# Changing a minibinder against a YCII-related protein

The target is a YCII-related domain-containing protein from Actinomycetes.

Target sequence: MGNGPSTTEERPMKYVILIHSNPQPWGHPTGDYLPEFQALPAAERERITGDFERLLGEMQEKGELVTGEALGAPEAARLYRWESGRPVAADGPYSEAKEHLAGFFLIDVADRARAEEIAAVFAGPGETVELRPVMWPGGDDQ

Starting binder: SREREAMMAKLKEQIEEVEAELDEAEEEIEENEDDEDRAKLKGVYRFLKLQLIILKNKYNRLQ

A model of the two together, with the target as the first chain:
């Protein structure tokens, strides 16, 4: 009778952190130069930066940051939609949102509570962070 | 294996490149006197730190 070692001790859970913002001009997915961040008092900006840097150190130690990318400006996007039995291309961002997807990170964490803690710290002034579990394999749909 | 060793060598090279870019960014931040430009440079620095963490995690998983 065999036991799989992967089923008893560590059940990594993967989530995608999706960062939505609207920097003008288009820039990085981190919000240091967003007007909302820059409008804060210096002490508050330092606190937010320190919290984020502390989190990065923890994520590095735990191996929680799997991959990620910052995305180019929405006007560089092309859209492909299924119309009349085939894909049809169009220029421009996914239409009417005030914010656009600026970047994403794939994280691998011990549980949902950790994923939520990470997402909350990633959510800076002027940004909306969407936390989504990976569906397969090993995703958490709670 | 030779494939594993080749991937680790490529990752190590990428890590060294990002570390050099981080050093450059730190120097530019220290030299820049404009608060707005410095904030933009700090954003670049933070992104480079994230990429470095990703690369190191990939390297460690291959060891």
């Amino acid at each position: 009778m065999g036991n799989g070692p992967s089923t008893t001790e560590e059940r990594p859970m993967k989530y995608v952190i999706l960062i939505h913002s609207n920097p003008q001009p288009w820039g990085h997915p981190t919000g240091d130069y967003l007007p909302e961040f820059q409008a804060l008092p210096a002490a508050e900006r330092e606190r937010i930066t320190g919290d984020f840097e502390r989190l990065l150190g923890e994520m590095q130690e735990k191996g929680e940051l799997v991959t990620g990318e910052a995305l180019g400006a929405p006007e560089a996007a092309r859209l492909y939609r299924w119309e009349s039995g085939r894909p049809v291309a169009a220029d421009g961002p996914y239409s009417e949102a005030k914010e656009h997807l600026a970047g994403f990170f794939l994280i691998d964490v011990a549980d949902r509570a950790r994923a939520e803690e990470i997402a909350a710290v990633f959510a800076g002034p002027g940004e909306t962070v969407e936390l989504r579990p990976v569906m397969w394999p090993g995703g958490d749909d709670q | 294996s030779r494939e594993r060793e080749a991937m680790m060598a490529k990752l190590k090279e990428q890590i060294e490149e990002v570390e050099a870019e981080l050093d450059e960014a730190e120097e530019e931040i220290e030299e820049n006197e404009d608060d707005e430009d410095r904030a933009k440079l700090k954003g670049v620095y933070r992104f480079l730190k994230l990429q470095l963490i990703i690369l190191k995690n990939k390297y460690n998983r291959l060891q």

Every structure and effect described here comes from a computer prediction of the interface, not from measurement.

## 1. Positions 49 and 54

Changing binder lysine 49 to threonine and isoleucine 54 to valine gives a large predicted loss. Thr49 only grazes target Leu56, while Val54 still meets target Leu65, Val66 and Thr67. Binder Gln51 loses its hydrogen bond to the target's Gly68 backbone, though neither change can be singled out. The starting design remains the template.

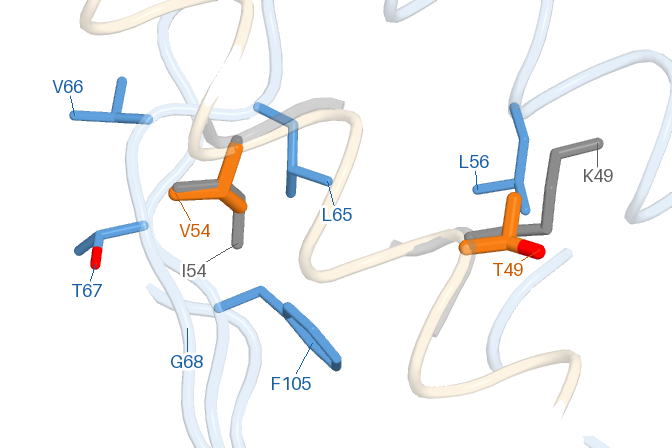
Lysine 49 to threonine and isoleucine 54 to valine, with old side chains gray, new ones orange and target residues, including Leu56 and Leu65, blue. Here and below, any dashes link polar atoms that lie close in one sampled model; the text follows the consensus of the predictions, so the two can differ.

## 2. Position 56

With lysine 56 to proline, predicted affinity falls sharply. Only a marginal contact with target Gln60 disappears, and binder Lys58 even gains contacts with target Thr67. The likelier problem is that proline, lacking a backbone amide hydrogen, disturbs the binder's second helix, which forms the interface.

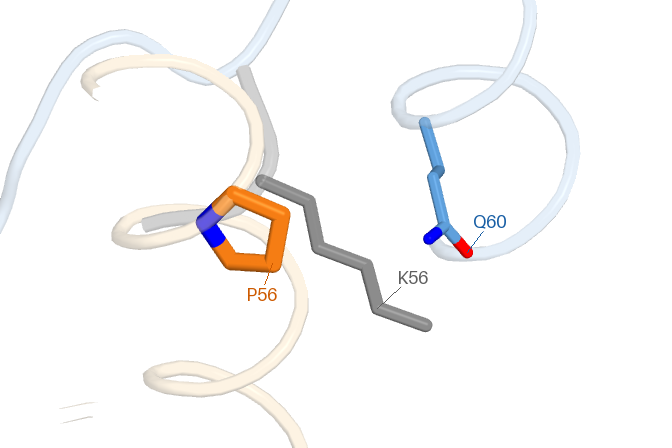
Lysine 56 to proline beside target Gln60.

## 3. Positions 43 and 44

This candidate changes glycine 43 to glutamate and valine 44 to isoleucine, and the modelled interaction gets much weaker. In the template, Gly43 lies close to target His28, Thr30 and Asp32, and Val44 rests on that histidine. Larger side chains may crowd this loop, but the new complex is too uncertain to show it.

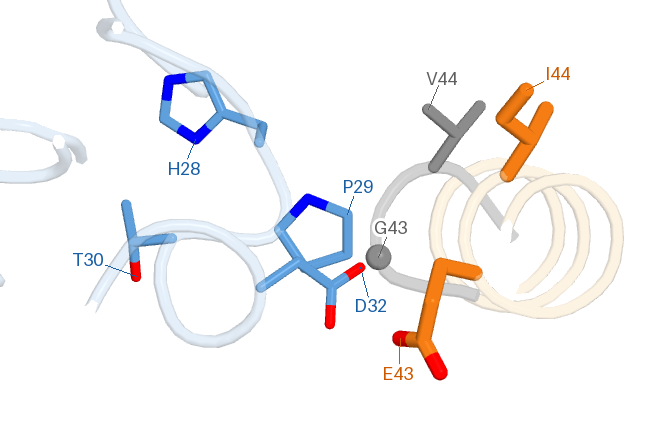
Glycine 43 to glutamate and valine 44 to isoleucine, with target His28, Pro29, Thr30 and Asp32.

## 4. Position 61

Arginine 61 to isoleucine leaves predicted binding essentially unchanged. The arginine's salt bridge to target Asp108 goes, and isoleucine finds no lasting partner, so this charge pair appears dispensable. The template stays.

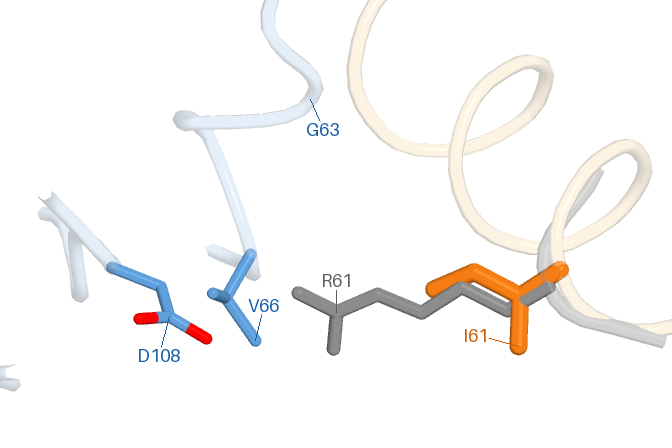
Arginine 61 to isoleucine near target Gly63, Val66 and Asp108.

## 5. Position 53

Predicted affinity rises on changing isoleucine 53 to valine. The shorter side chain keeps target Gln60 and Leu65 but releases Leu56. Binder Leu50 now reaches target Phe122, and binder Asn57 hydrogen bonds to the Gln60 backbone, although contacts with target Val66 and Asp108 go. Removing one carbon may let the helix settle more comfortably. This candidate becomes the template.

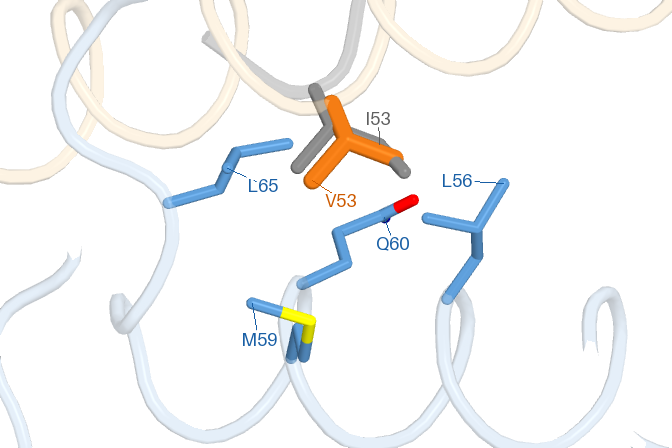
Isoleucine 53 to valine among target Leu56, Gln60 and Leu65.

## 6. Positions 45 and 46

Together, tyrosine 45 to histidine and arginine 46 to serine greatly reduce predicted binding. Position 45 loses only a faint contact with target Glu53. Ser46 keeps target Thr30, but leaves Phe52 and trades the salt bridge with Asp32 for a hydrogen bond. Binder Asn57 also loses its bond to target Gln60. Arginine's missing reach and charge are plausible causes, though not isolated here.

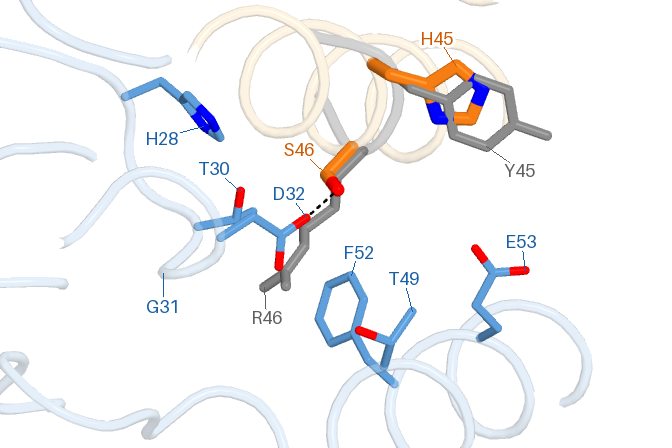
Tyrosine 45 to histidine and arginine 46 to serine, with target Asp32, Phe52 and Glu53.

## 7. Position 50

Leucine 50 to isoleucine makes little difference to predicted affinity. Both isomers sit against target Phe52, Leu56 and Phe105, though isoleucine misses Phe122. This hydrophobic patch seems to accept either shape, and the template keeps leucine.

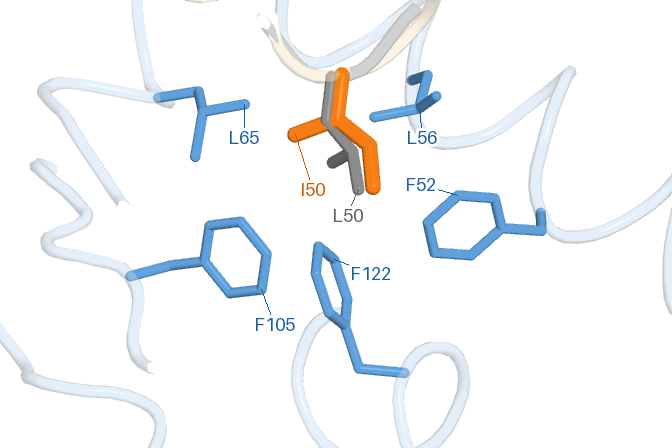
Leucine 50 to isoleucine among target Phe52, Leu56, Phe105 and Phe122.

## 8. Position 46

A predicted loss follows from arginine 46 to isoleucine. The new side chain still touches target Thr30 and Phe52 and adds Glu53, but cannot form the salt bridge with Asp32. Since the packing survives, the positive charge probably matters, which also fits the serine candidate.

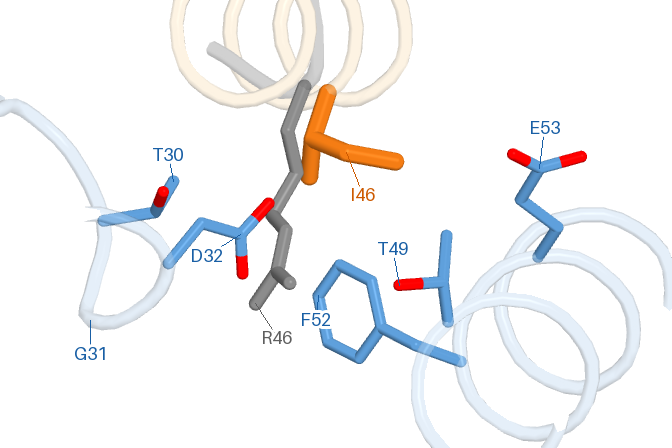
Arginine 46 to isoleucine near target Thr30, Asp32, Phe52 and Glu53.

## 9. Positions 54 and 56

Changing isoleucine 54 to leucine and lysine 56 to histidine makes the modelled interaction far weaker. In the template, Ile54 lies against target Leu65, Thr67 and Phe105, while Lys56 brushes target Gln60. The candidate cannot be placed reliably, so contacts offer no explanation.

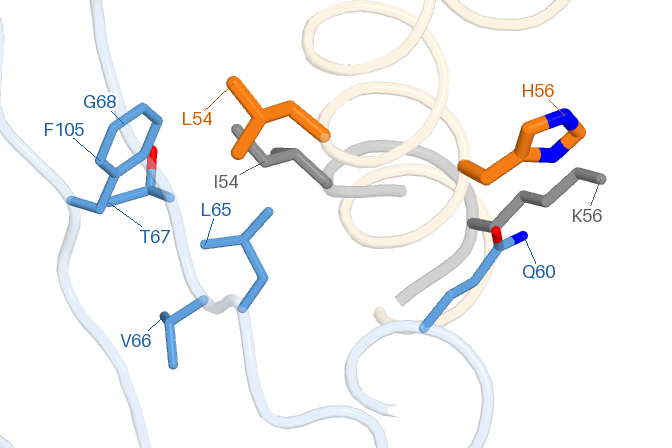
Isoleucine 54 to leucine and lysine 56 to histidine, with target Gln60, Leu65, Thr67 and Phe105.

## 10. Position 40

Predicted binding holds about level with lysine 40 to phenylalanine. A glancing contact with target Tyr33 gives way to packing against target His28. The ring brings no evident advantage and is not kept.

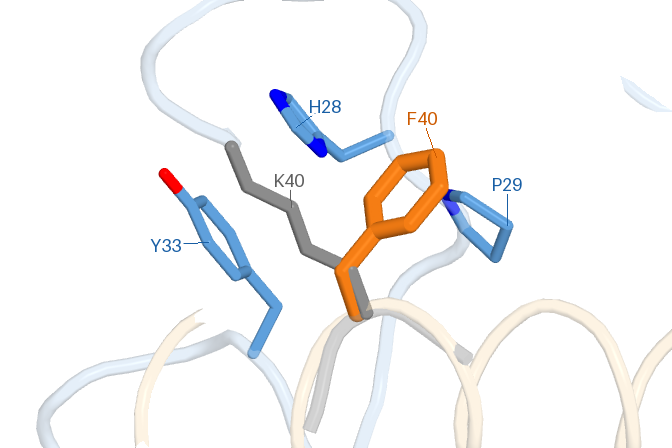
Lysine 40 to phenylalanine near target His28, Pro29 and Tyr33.

## 11. Position 43

Glycine 43 to serine brings a predicted gain. Where glycine only skims the target loop, serine hydrogen bonds with both the backbone and side chain of target Thr30. Binder Lys40 also gains packing against target His28. A small hydroxyl-bearing residue seems to satisfy the loop's polar groups without crowding them, and Ser43 joins the template.

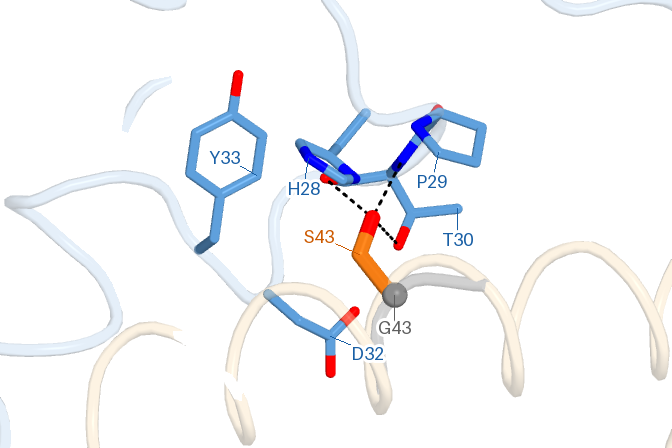
Glycine 43 to serine beside target His28, Thr30 and Asp32.

## 12. Positions 40 and 44

With lysine 40 to threonine and valine 44 to aspartate, the modelled interaction gets stronger. Thr40 retains the contacts with target His28 and Tyr33. Asp44 replaces a faint touch on target Pro29 with a hydrogen bond to His28, and binder Phe47 gains target Thr30, Glu69 and Phe105. A carboxylate is a good partner for histidine, but the two contributions cannot be separated. Both changes carry forward.

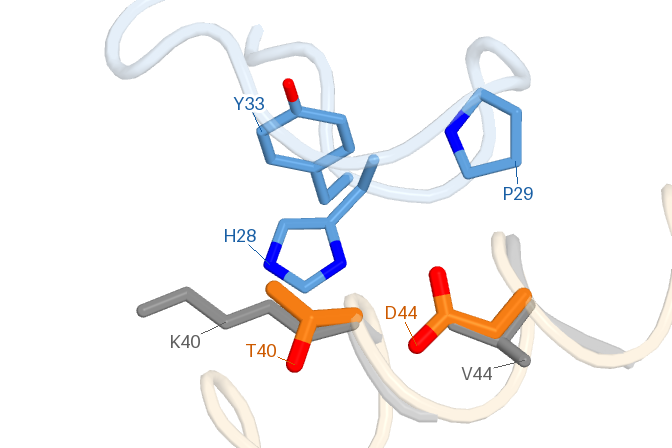
Lysine 40 to threonine and valine 44 to aspartate, with target His28, Pro29 and Tyr33.

## 13. Positions 7 and 47

Methionine 7 to arginine plus phenylalanine 47 to tyrosine leaves predicted affinity about the same. Position 7, on the first helix, makes no lasting target contact either way. Tyr47 hydrogen bonds to target Glu69 and the Ala70 backbone but loses packing, including against Thr30 and Phe105. These effects may cancel, and neither change is kept.

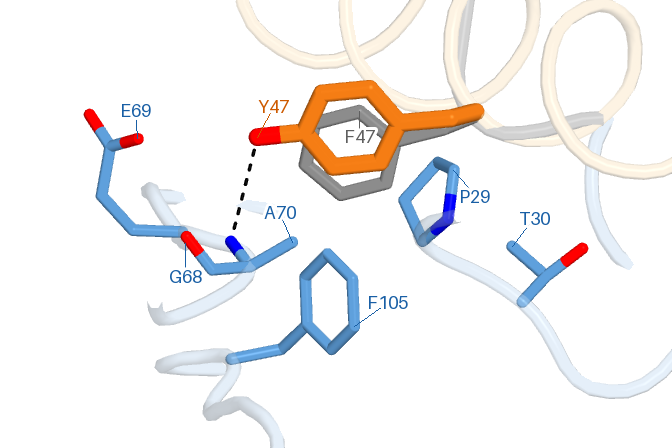
Phenylalanine 47 to tyrosine among target Pro29, Glu69, Ala70 and Phe105.

## 14. Position 42

Changing lysine 42 to arginine gives no clear predicted gain or loss. Either positive side chain rests against target Asp32, consistent with their similar chemistry. Binder Arg46 adds a hydrogen bond to target Thr49 without apparent benefit, and Lys42 stays in the template.

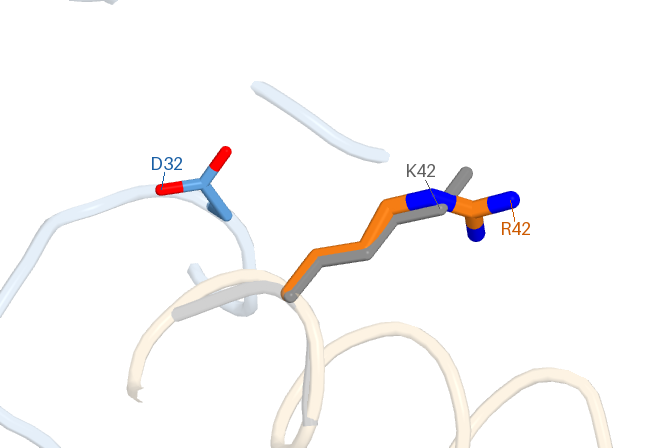
Lysine 42 to arginine beside target Asp32.

## 15. Positions 44 and 57

Predicted affinity falls steeply with aspartate 44 to asparagine and asparagine 57 to histidine. Asn44 loses the hydrogen bond to target His28. His57 touches target Gly63 and Val66 but lacks asparagine's bond to the Leu65 backbone. Packing against target Thr30, Asp32 and Tyr33 also thins. Either missing bond, or both, could be responsible.

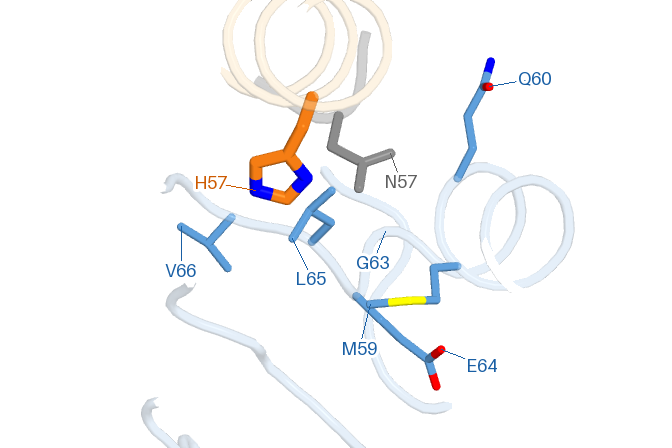
Asparagine 57 to histidine near target Gly63, Leu65 and Val66.

## 16. Position 47

Phenylalanine 47 to glycine reduces predicted binding. The ring spans target Pro29, Thr30, Glu69, Ala70 and Phe105, whereas glycine scarcely reaches the first two. Lost packing is the likely cause, perhaps compounded by glycine's flexibility within a helix.

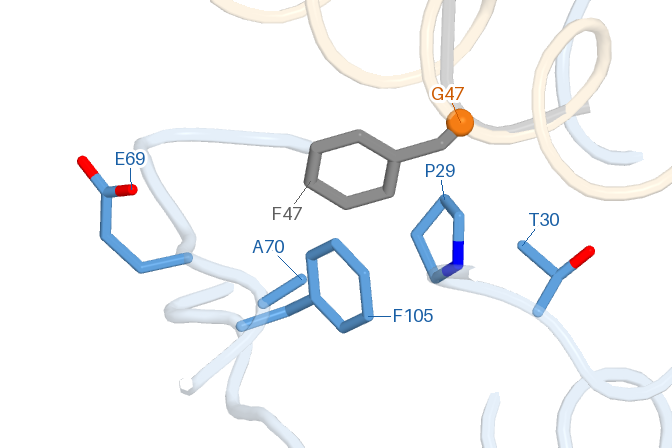
Phenylalanine 47 to glycine, with target Pro29, Thr30, Glu69, Ala70 and Phe105.

## 17. Position 43

Serine 43 to phenylalanine produces a large predicted loss. The ring lies against target His28, Pro29 and Thr30, but the hydrogen bonds to Thr30 vanish, and binder Thr40, Lys42 and Phe47 each lose a loop contact. Bulk probably fits poorly here, as the earlier glutamate candidate also suggests.

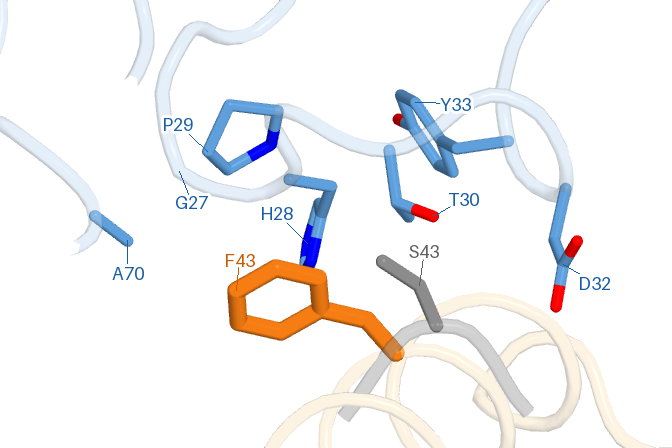
Serine 43 to phenylalanine beside target His28, Pro29 and Thr30.

## What the target wants from a binder

The best design is candidate 12, carrying Thr40, Ser43, Asp44 and Val53. Its predicted binding is greatly improved over the start, and its interface is modelled with confidence.

Final binder: SREREAMMAKLKEQIEEVEAELDEAEEEIEENEDDEDRATLKSDYRFLKLQLVILKNKYNRLQ

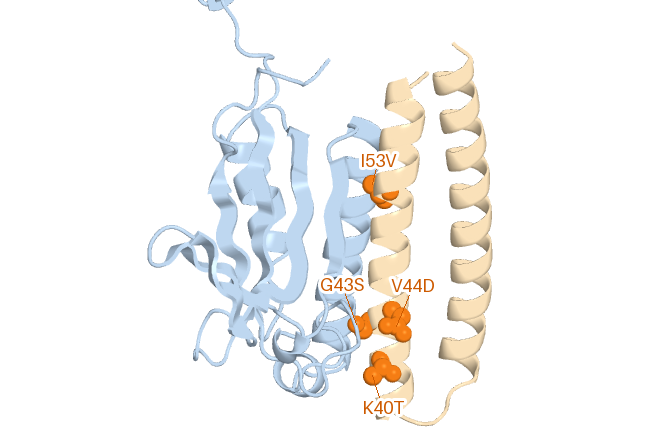
The final complex, with the target pale blue, the binder pale orange and changed side chains as orange spheres.

The predictions favor a helix that offers polar partners to the target's His28 to Tyr33 loop. On the binder, that means a small hydrogen-bonding serine at 43, a long positive arginine at 46 and probably aspartate at 44, whose predicted gain appears only alongside Thr40.

Further along, they favor hydrophobic packing around target Phe52, Leu65, Ala70 and Phe105. The binder supplies an aromatic ring at 47, leucine or isoleucine at 50 and a compact valine at 53. Binder Ile54 and the backbone-bonding Asn57 look worth keeping, although that evidence comes from paired changes.

Binder positions 40, 42 and 61 tolerate the alternatives tried. The predictions argue against bulk at 43, losing the charge at 46, removing the ring at 47 and putting proline into the helix at 56.